The binder covers a surface of a bacterial GOLD domain-containing protein formed by short strands and neighboring loops, where nonpolar side chains lie among acidic, basic and polar ones. The binder is a 64-residue miniprotein that approaches it with three strands, a helix and its C-terminal loop. All structures and binding effects described here are computed predictions, and none comes from an experiment.

Target sequence: MKKNLIIYLMFLTLISLYSCDDNDNPIVIPTIGNVTVGNETIEYKIENTSLFVGDTFRIYLSKNTSLDTGVILYLNDDVMVEIKSFPYTFEKIMSTAGKYKLTVSAGFIDEYGNIKVSVDSSSNYDIEVQ

Starting binder sequence: QNPDYPYRYVFQARTLDGKENKYLIAAPSDSEESRKLALARLLEIYGDEIKVDEIEVKVNKLQQ

Backbone model:
Amino acid sequence: MKKNLIIYLMFLTLISLYSCDDNDNPIVIPTIGNVTVGNETIEYKIENTSLFVGDTFRIYLSKNTSLDTGVILYLNDDVMVEIKSFPYTFEKIMSTAGKYKLTVSAGFIDEYGNIKVSVDSSSNYDIEVQ
Amino acid sequence: QNPDYPYRYVFQARTLDGKENKYLIAAPSDSEESRKLALARLLEIYGDEIKVDEIEVKVNKLQQ
Repeated sequence: MKKNLIIYLMFLTLISLYSCDDNDNPIVIPTIGNVTVGNETIEYKIENTSLFVGDTFRIYLSKNTSLDTGVILYLNDDVMVEIKSFPYTFEKIMSTAGKYKLTVSAGFIDEYGNIKVSVDSSSNYDIEVQ
Repeated sequence: QNPDYPYRYVFQARTLDGKENKYLIAAPSDSEESRKLALARLLEIYGDEIKVDEIEVKVNKLQQ
């Protein structure tokens, strides 16, 4: 509860700083989400889901627990990155226009460093690059 | 992440208790030798929990 409120308040503050811009720069509202594995919740903020070619896609991830859990990010069902240490910022320059599916999945890290994810523990987001 | 192991074999398998999981095994390449070794590693670690005759696989290169 309290950690999610702090992240949300940070986003609201950023929106307020942009409120004086003219209308040719539309306000970008981050997408806030979470993904759960066992009793652990991993929280994330997607900076912008509507990008132009050459923009950087950015997602911030954090957790506040000690379990050996991690996140896999997929783009169009292909694994992009395994995230095993938090907080984490993933960045990718989007060079090709199109519609993309981002998938955020959480799983347990075994003693060998491999990640096991349940098919049911994932969230999908549309990313558009114009 | 380990730069010598930039590939992930993504195995999708049904568990004996009826759930469906994905298992990511790191590999140095996308060769048939690497695939066989990754499968052997999957079975060594998780073989007792999955239906081993129903495994699907693909390979991806990590983007970092």

Below, residues numbered up to 64 belong to the binder and those from 72 upward to the target. Initially, the binder's second strand pairs with the backbone of Ile115, Val117 and Val119, its helix faces Asp110, Tyr112 and Lys116, and its third strand meets Asp77, Asp78 and Val79. Each trial modifies the baseline, the best design so far, and is compared with it. Replacements carry forward only where stated.

Trial 1 puts leucine in place of Ile45 and aspartate in place of Asn60, and ranks far worse. In the helix, leucine still rests against Tyr112. On the third strand, aspartate keeps the hydrogen bond to the Val79 backbone but trades the one to Asp78 for a close approach of like charges. The Leu24 backbone bond to Ile115 also disappears. Repulsion is a plausible cause, although neither replacement is isolated.

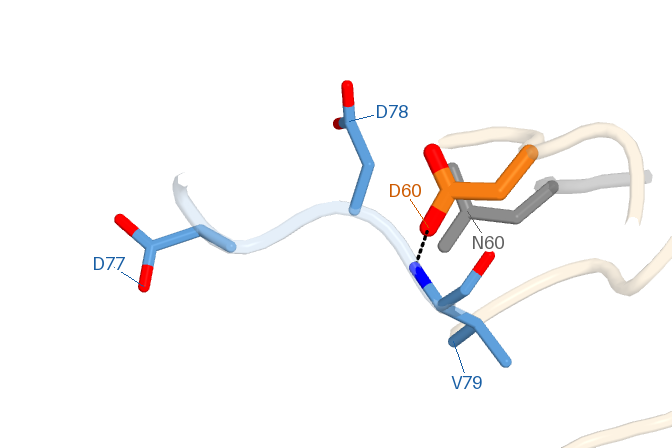
Aspartate in place of Asn60 near target Asp77, Asp78 and Val79, with the old side chain gray, the new one orange and target residues blue. Throughout, dashed lines are the polar contacts of just the one model drawn; a bond that most other predictions lack is treated as absent in the text.

In trial 2, arginine in place of Leu24 is predicted to destabilize the complex severely. This second-strand leucine lies against Ile72 and Val79, whereas the variant has no reliable placement on the target. A long, charged side chain may fit poorly beside these nonpolar residues.

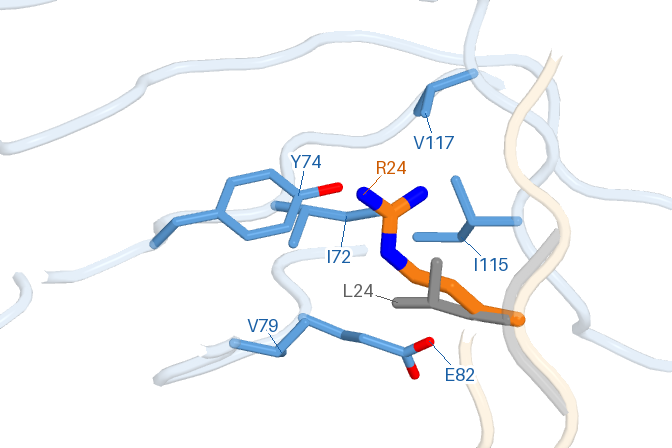
Arginine in place of Leu24, overlaid on the earlier pose near target Ile72, Tyr74, Val79 and Glu82.

Trial 3, with arginine in place of Tyr23, ranks far worse. The tyrosine, also on the second strand, leans on Lys116, and without it the binding arrangement is uncertain. Placing a positive charge beside that lysine may contribute.

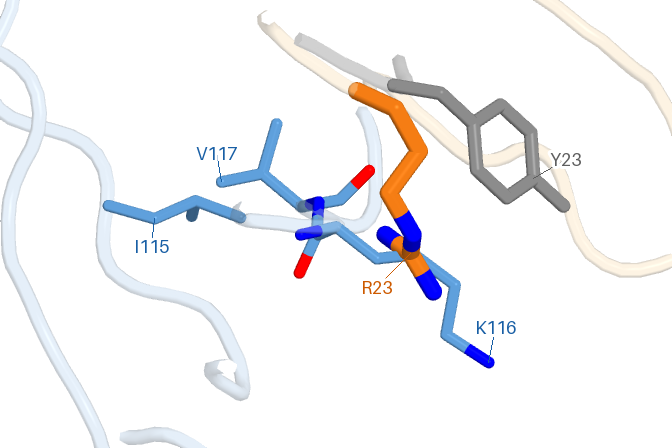
Arginine in place of Tyr23, overlaid on the earlier pose beside target Ile115, Lys116 and Val117.

Histidine in place of Tyr23, in trial 4, is predicted to destabilize the complex greatly. Again no dependable arrangement emerges. Histidine is aromatic and mostly neutral, so charge alone is unlikely to explain this position; the larger tyrosine ring may matter.

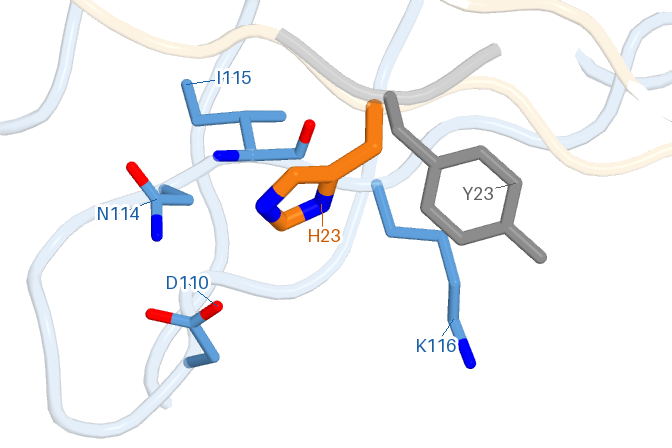
Histidine in place of Tyr23, overlaid on the earlier pose near target Asp110, Asn114, Ile115 and Lys116.

Trial 5 introduces tryptophan in place of Arg8 and ranks far below the baseline. From the first strand, the arginine lies against Glu82 and forms a salt bridge with it. A bulky, neutral ring cannot supply that charge pairing, which may be why the variant finds no convincing position.

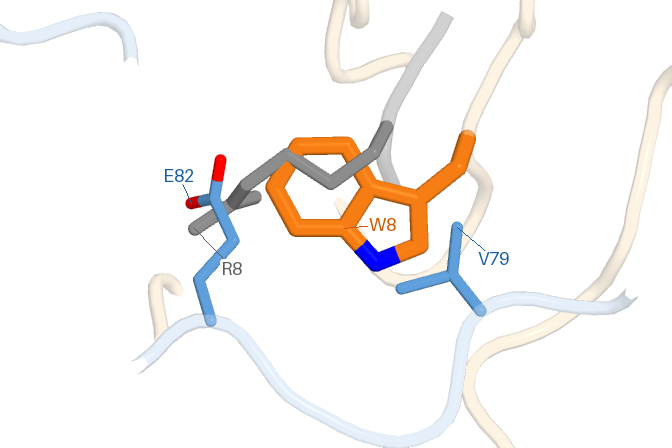
Tryptophan in place of Arg8, with target Val79 and Glu82.

Trial 6 combines asparagine in place of Glu20 with arginine in place of Lys58, and is predicted to stabilize the complex. On the second strand, asparagine preserves the backbone bond and packing with Val119. On the third, arginine retains the Asp78 salt bridge and the bond to the Asp77 backbone, and additionally packs against Asp77. Elsewhere, Tyr46 gains a hydrogen bond to Asn114, and Arg8 and Leu62 reach Val79, while a few packing contacts lapse. Arginine's broad charged group may suit the adjacent aspartates, and removing a negative charge may help on an acidic target, but the contributions cannot be separated. Both replacements enter the baseline.

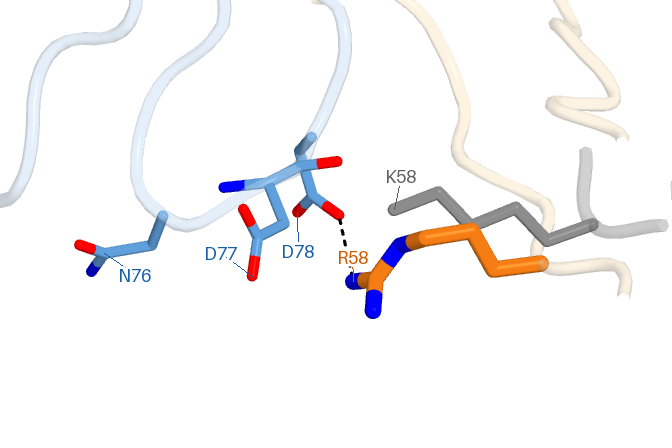
Arginine in place of Lys58, with target Asn76, Asp77 and Asp78.

In trial 7, tyrosine in place of Asn60 ranks far worse. It still touches Asp78 and Val79, but hydrogen bonds to the backbone of Asp77 instead of Val79. Arg58 loses its contacts with both aspartates, suggesting that the large ring displaces it.

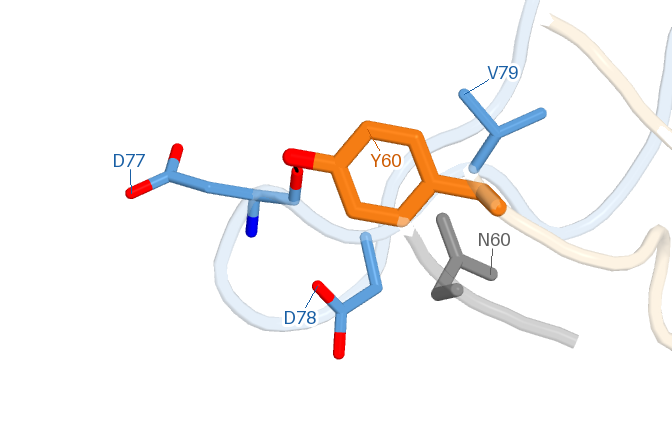
Tyrosine in place of Asn60, with target Asp77, Asp78 and Val79.

Trial 8 uses valine in place of Glu49 and alanine in place of Gln64, with a large predicted destabilization. The helix glutamate forms a salt bridge with Lys116, and the terminal glutamine touches Lys92. Neither shorter, nonpolar successor keeps a consistent contact, and either loss could be responsible.

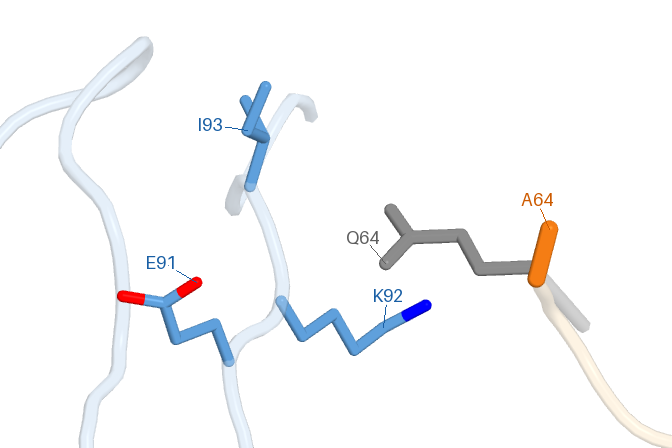
Alanine in place of Gln64, with target Glu91, Lys92 and Ile93.

With leucine in place of Asn20 and tyrosine in place of Asn60, trial 9 ranks far worse. The variant cannot be placed reliably, leaving the former contacts with Val119, Asp78 and Val79 unconfirmed. The tyrosine is already very unfavorable alone, so little can be concluded about the leucine.

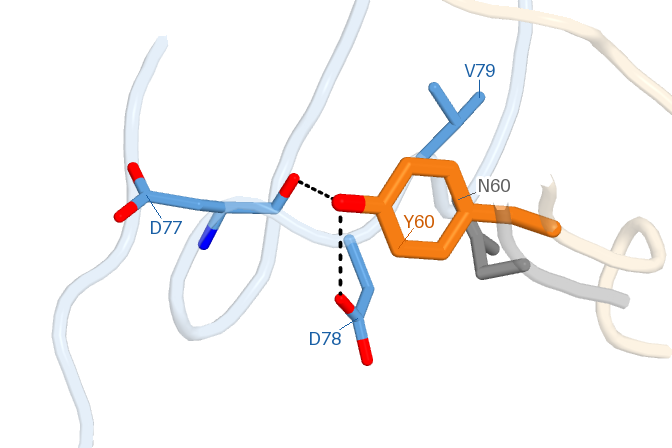
Tyrosine in place of Asn60, shown beside target Asp77, Asp78 and Val79.

Trial 10 pairs aspartate in place of Glu49 with threonine in place of Asn60, and the complex is predicted to be much less stable. Its geometry is unresolved. Both replacements conserve polarity but shorten reach, which could compromise the salt bridge to Lys116, the bond to the Val79 backbone, or both.

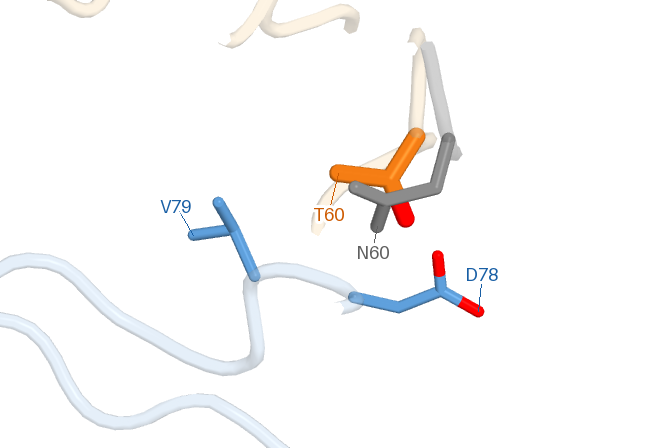
Threonine in place of Asn60, with target Asp78 and Val79.

Lysine in place of Arg8 and phenylalanine in place of Leu24 make up trial 11, which ranks far worse. Both original residues touch Val79 and Glu82, and the variant has no trustworthy arrangement. Lysine keeps the charge but offers fewer hydrogen-bond donors, while phenylalanine may crowd the shared patch; the cause remains ambiguous.

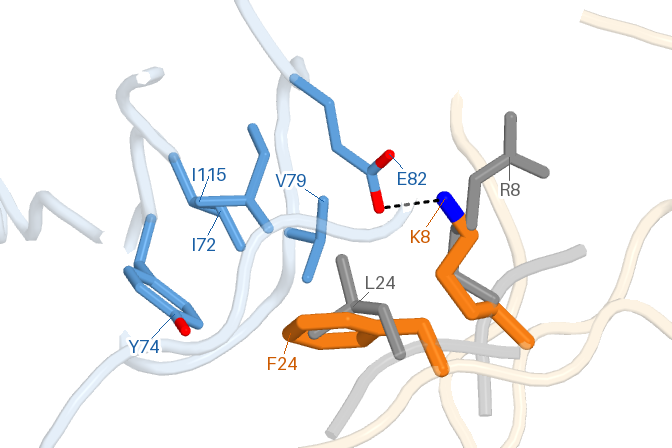
Phenylalanine in place of Leu24 and lysine in place of Arg8, near target Ile72, Tyr74, Val79 and Glu82.

In trial 12, tyrosine in place of Lys22 is predicted to destabilize the complex. This second-strand position keeps its backbone bond to Val117 and its contact with Val119, and the ring adds packing on Val117. However, Arg58 loses its salt bridge to Asp78, which may outweigh the added nonpolar contact.

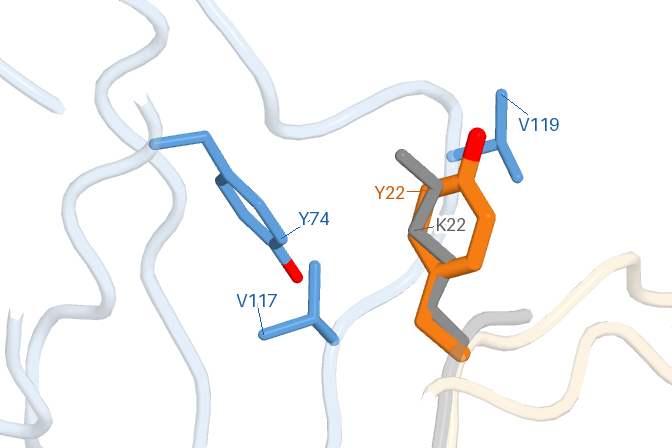
Tyrosine in place of Lys22, with target Tyr74, Val117 and Val119.

Trial 13 places leucine in place of Arg58 and ranks far worse. Leucine can reproduce neither the Asp78 salt bridge nor the hydrogen bond to Asp77, and makes no lasting target contact. The binder adopts a different pose, consistent with the positive residue acting as an anchor.

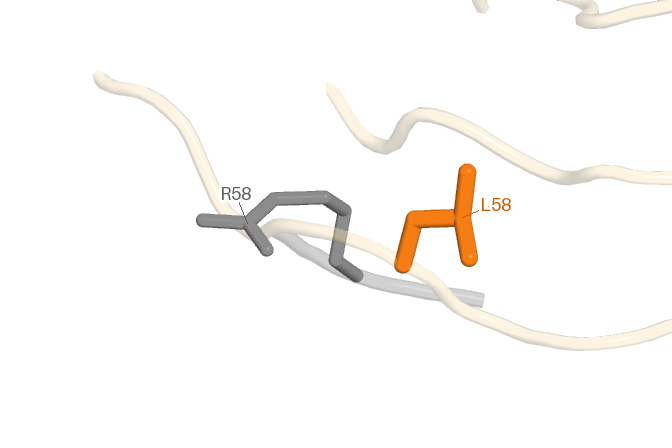
Leucine in place of Arg58, with the old binder overlaid on the new pose and no target residue near enough to draw.

Trial 14, with leucine in place of Asn20 and phenylalanine in place of Lys22, ranks worse. Leucine maintains the contacts with Val119. Phenylalanine behaves like the earlier tyrosine, adding packing on Val117 while the bridge between Arg58 and Asp78 disappears. The resemblance points toward position 22, although the leucine's effect is not isolated.

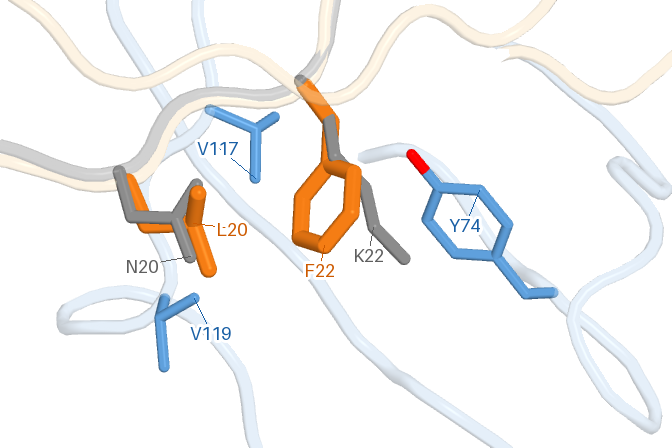
Phenylalanine in place of Lys22 and leucine in place of Asn20, with target Tyr74, Val117 and Val119.

In trial 15, glutamine in place of Leu24 is predicted to stabilize the complex. It keeps the contact with Ile72, gives up those with Val79 and Glu82, and forms a hydrogen bond to Tyr74. Lys22 now also lies against Tyr74, and the Asn20 backbone bonds to Ser118, while Asn60 no longer packs on Val79. A neutral amide of moderate size appears able to exploit the polar border of this patch. The glutamine joins the baseline.

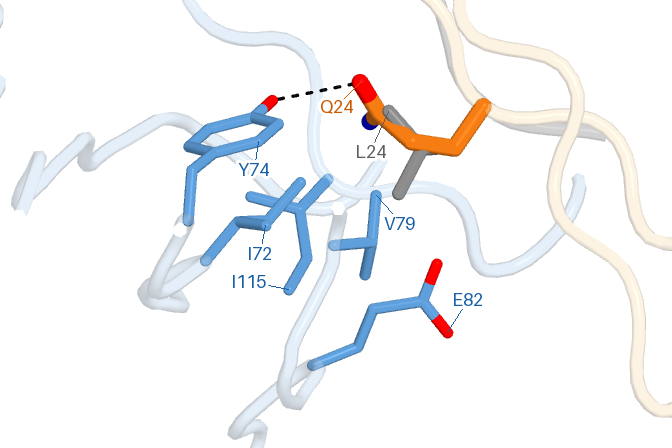
Glutamine in place of Leu24, with target Ile72, Tyr74, Val79, Glu82 and Ile115.

Tryptophan in place of Tyr46 ranks far worse in trial 16. From the helix, the tyrosine hydrogen bonds to Asp110 and Asn114 and rests on Lys116. Tryptophan merely touches Asn114, and the bond between Asn20 and Ser118 is lost as well. The tyrosine hydroxyl therefore seems more useful here than a larger ring.

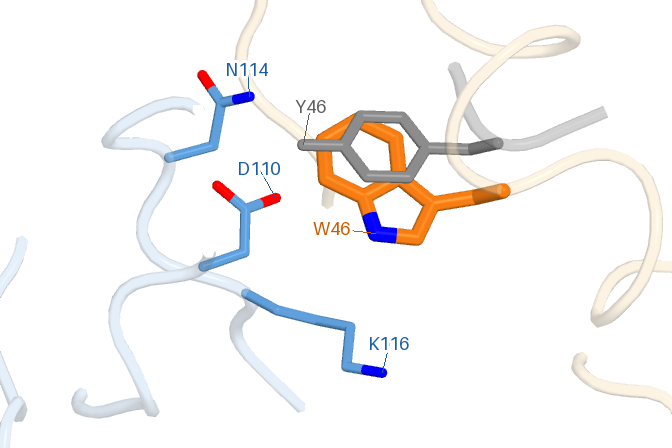
Tryptophan in place of Tyr46, with target Asp110, Asn114 and Lys116.

Trial 17 substitutes valine in place of Tyr23 and is predicted to destabilize the complex sharply, leaving no credible placement. The tyrosine only grazes Lys116 in this baseline, so direct contacts do not explain the result. It may instead support the binder's own fold.

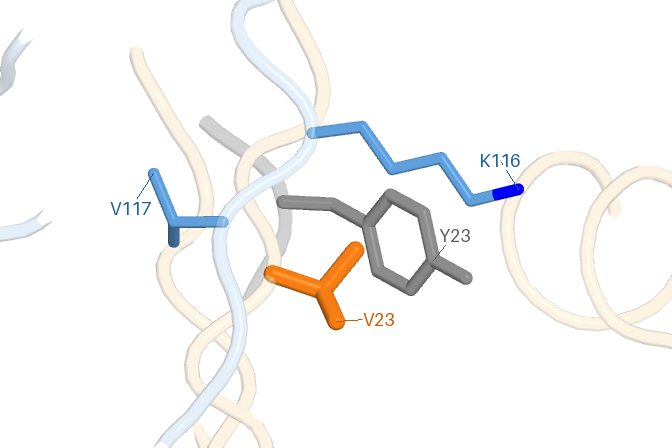
Valine in place of Tyr23, with target Lys116 and Val117.

In trial 18, phenylalanine in place of Leu62 ranks far worse. From the C-terminal loop, leucine touches Val79, and phenylalanine extends this contact to Met80 and Val81. Nothing in these contacts accounts for the decline.

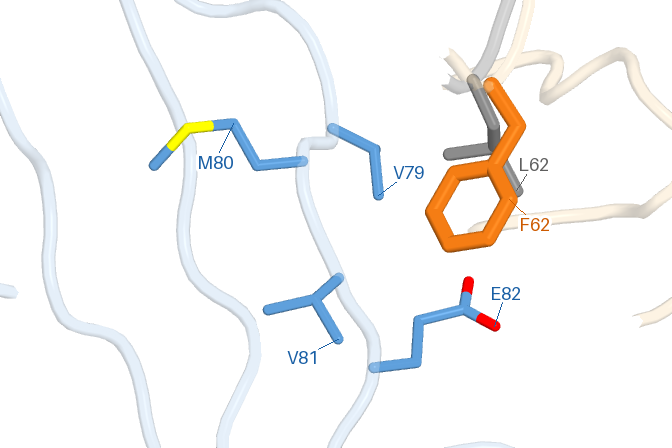
Phenylalanine in place of Leu62, with target Val79, Met80, Val81 and Glu82.

The best design overall comes from trial 15 and carries Asn20, Gln24 and Arg58. It ranks better than the starting binder, and its interface is predicted with confidence.

Final binder sequence: QNPDYPYRYVFQARTLDGKNNKYQIAAPSDSEESRKLALARLLEIYGDEIKVDEIEVRVNKLQQ

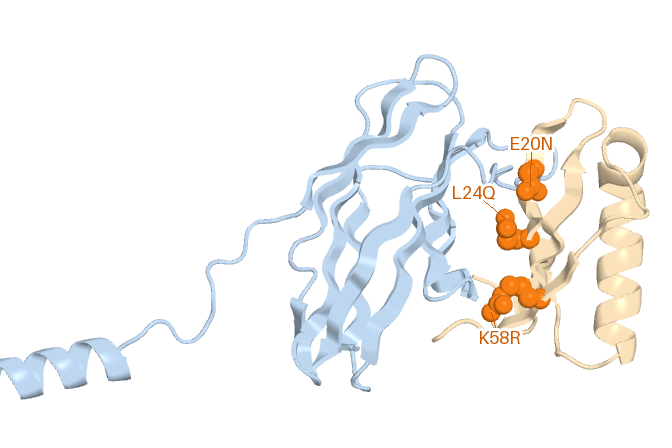
The final complex, with the target pale blue, the binder pale orange and side chains that differ from the start as orange spheres.

For this target, the predictions favor backbone pairing from binder positions 20 and 22 to Val119 and Val117, surrounded by complementary charges: arginine at 8 for Glu82, arginine at 58 for Asp77 and Asp78, and glutamate at 49 for Lys116, though this last is never varied alone. They also favor precisely placed neutral hydrogen-bonding groups, with glutamine at 24 for Tyr74, tyrosine at 46 for Asp110 and Asn114, and asparagine at 60 for the Val79 backbone. Tyrosine at 23 is worth retaining despite its slight contact, as are lysine at 22 and leucine at 62.

The predictions disfavor arginine at 24, loss of the positive charge at 8 or 58, and probably an acid facing Asp78. Every design that introduces a larger aromatic side chain, at 8, 22, 24, 46, 60 or 62, ranks worse, even where packing increases, so added bulk appears to be a poor substitute for well-matched polar contacts.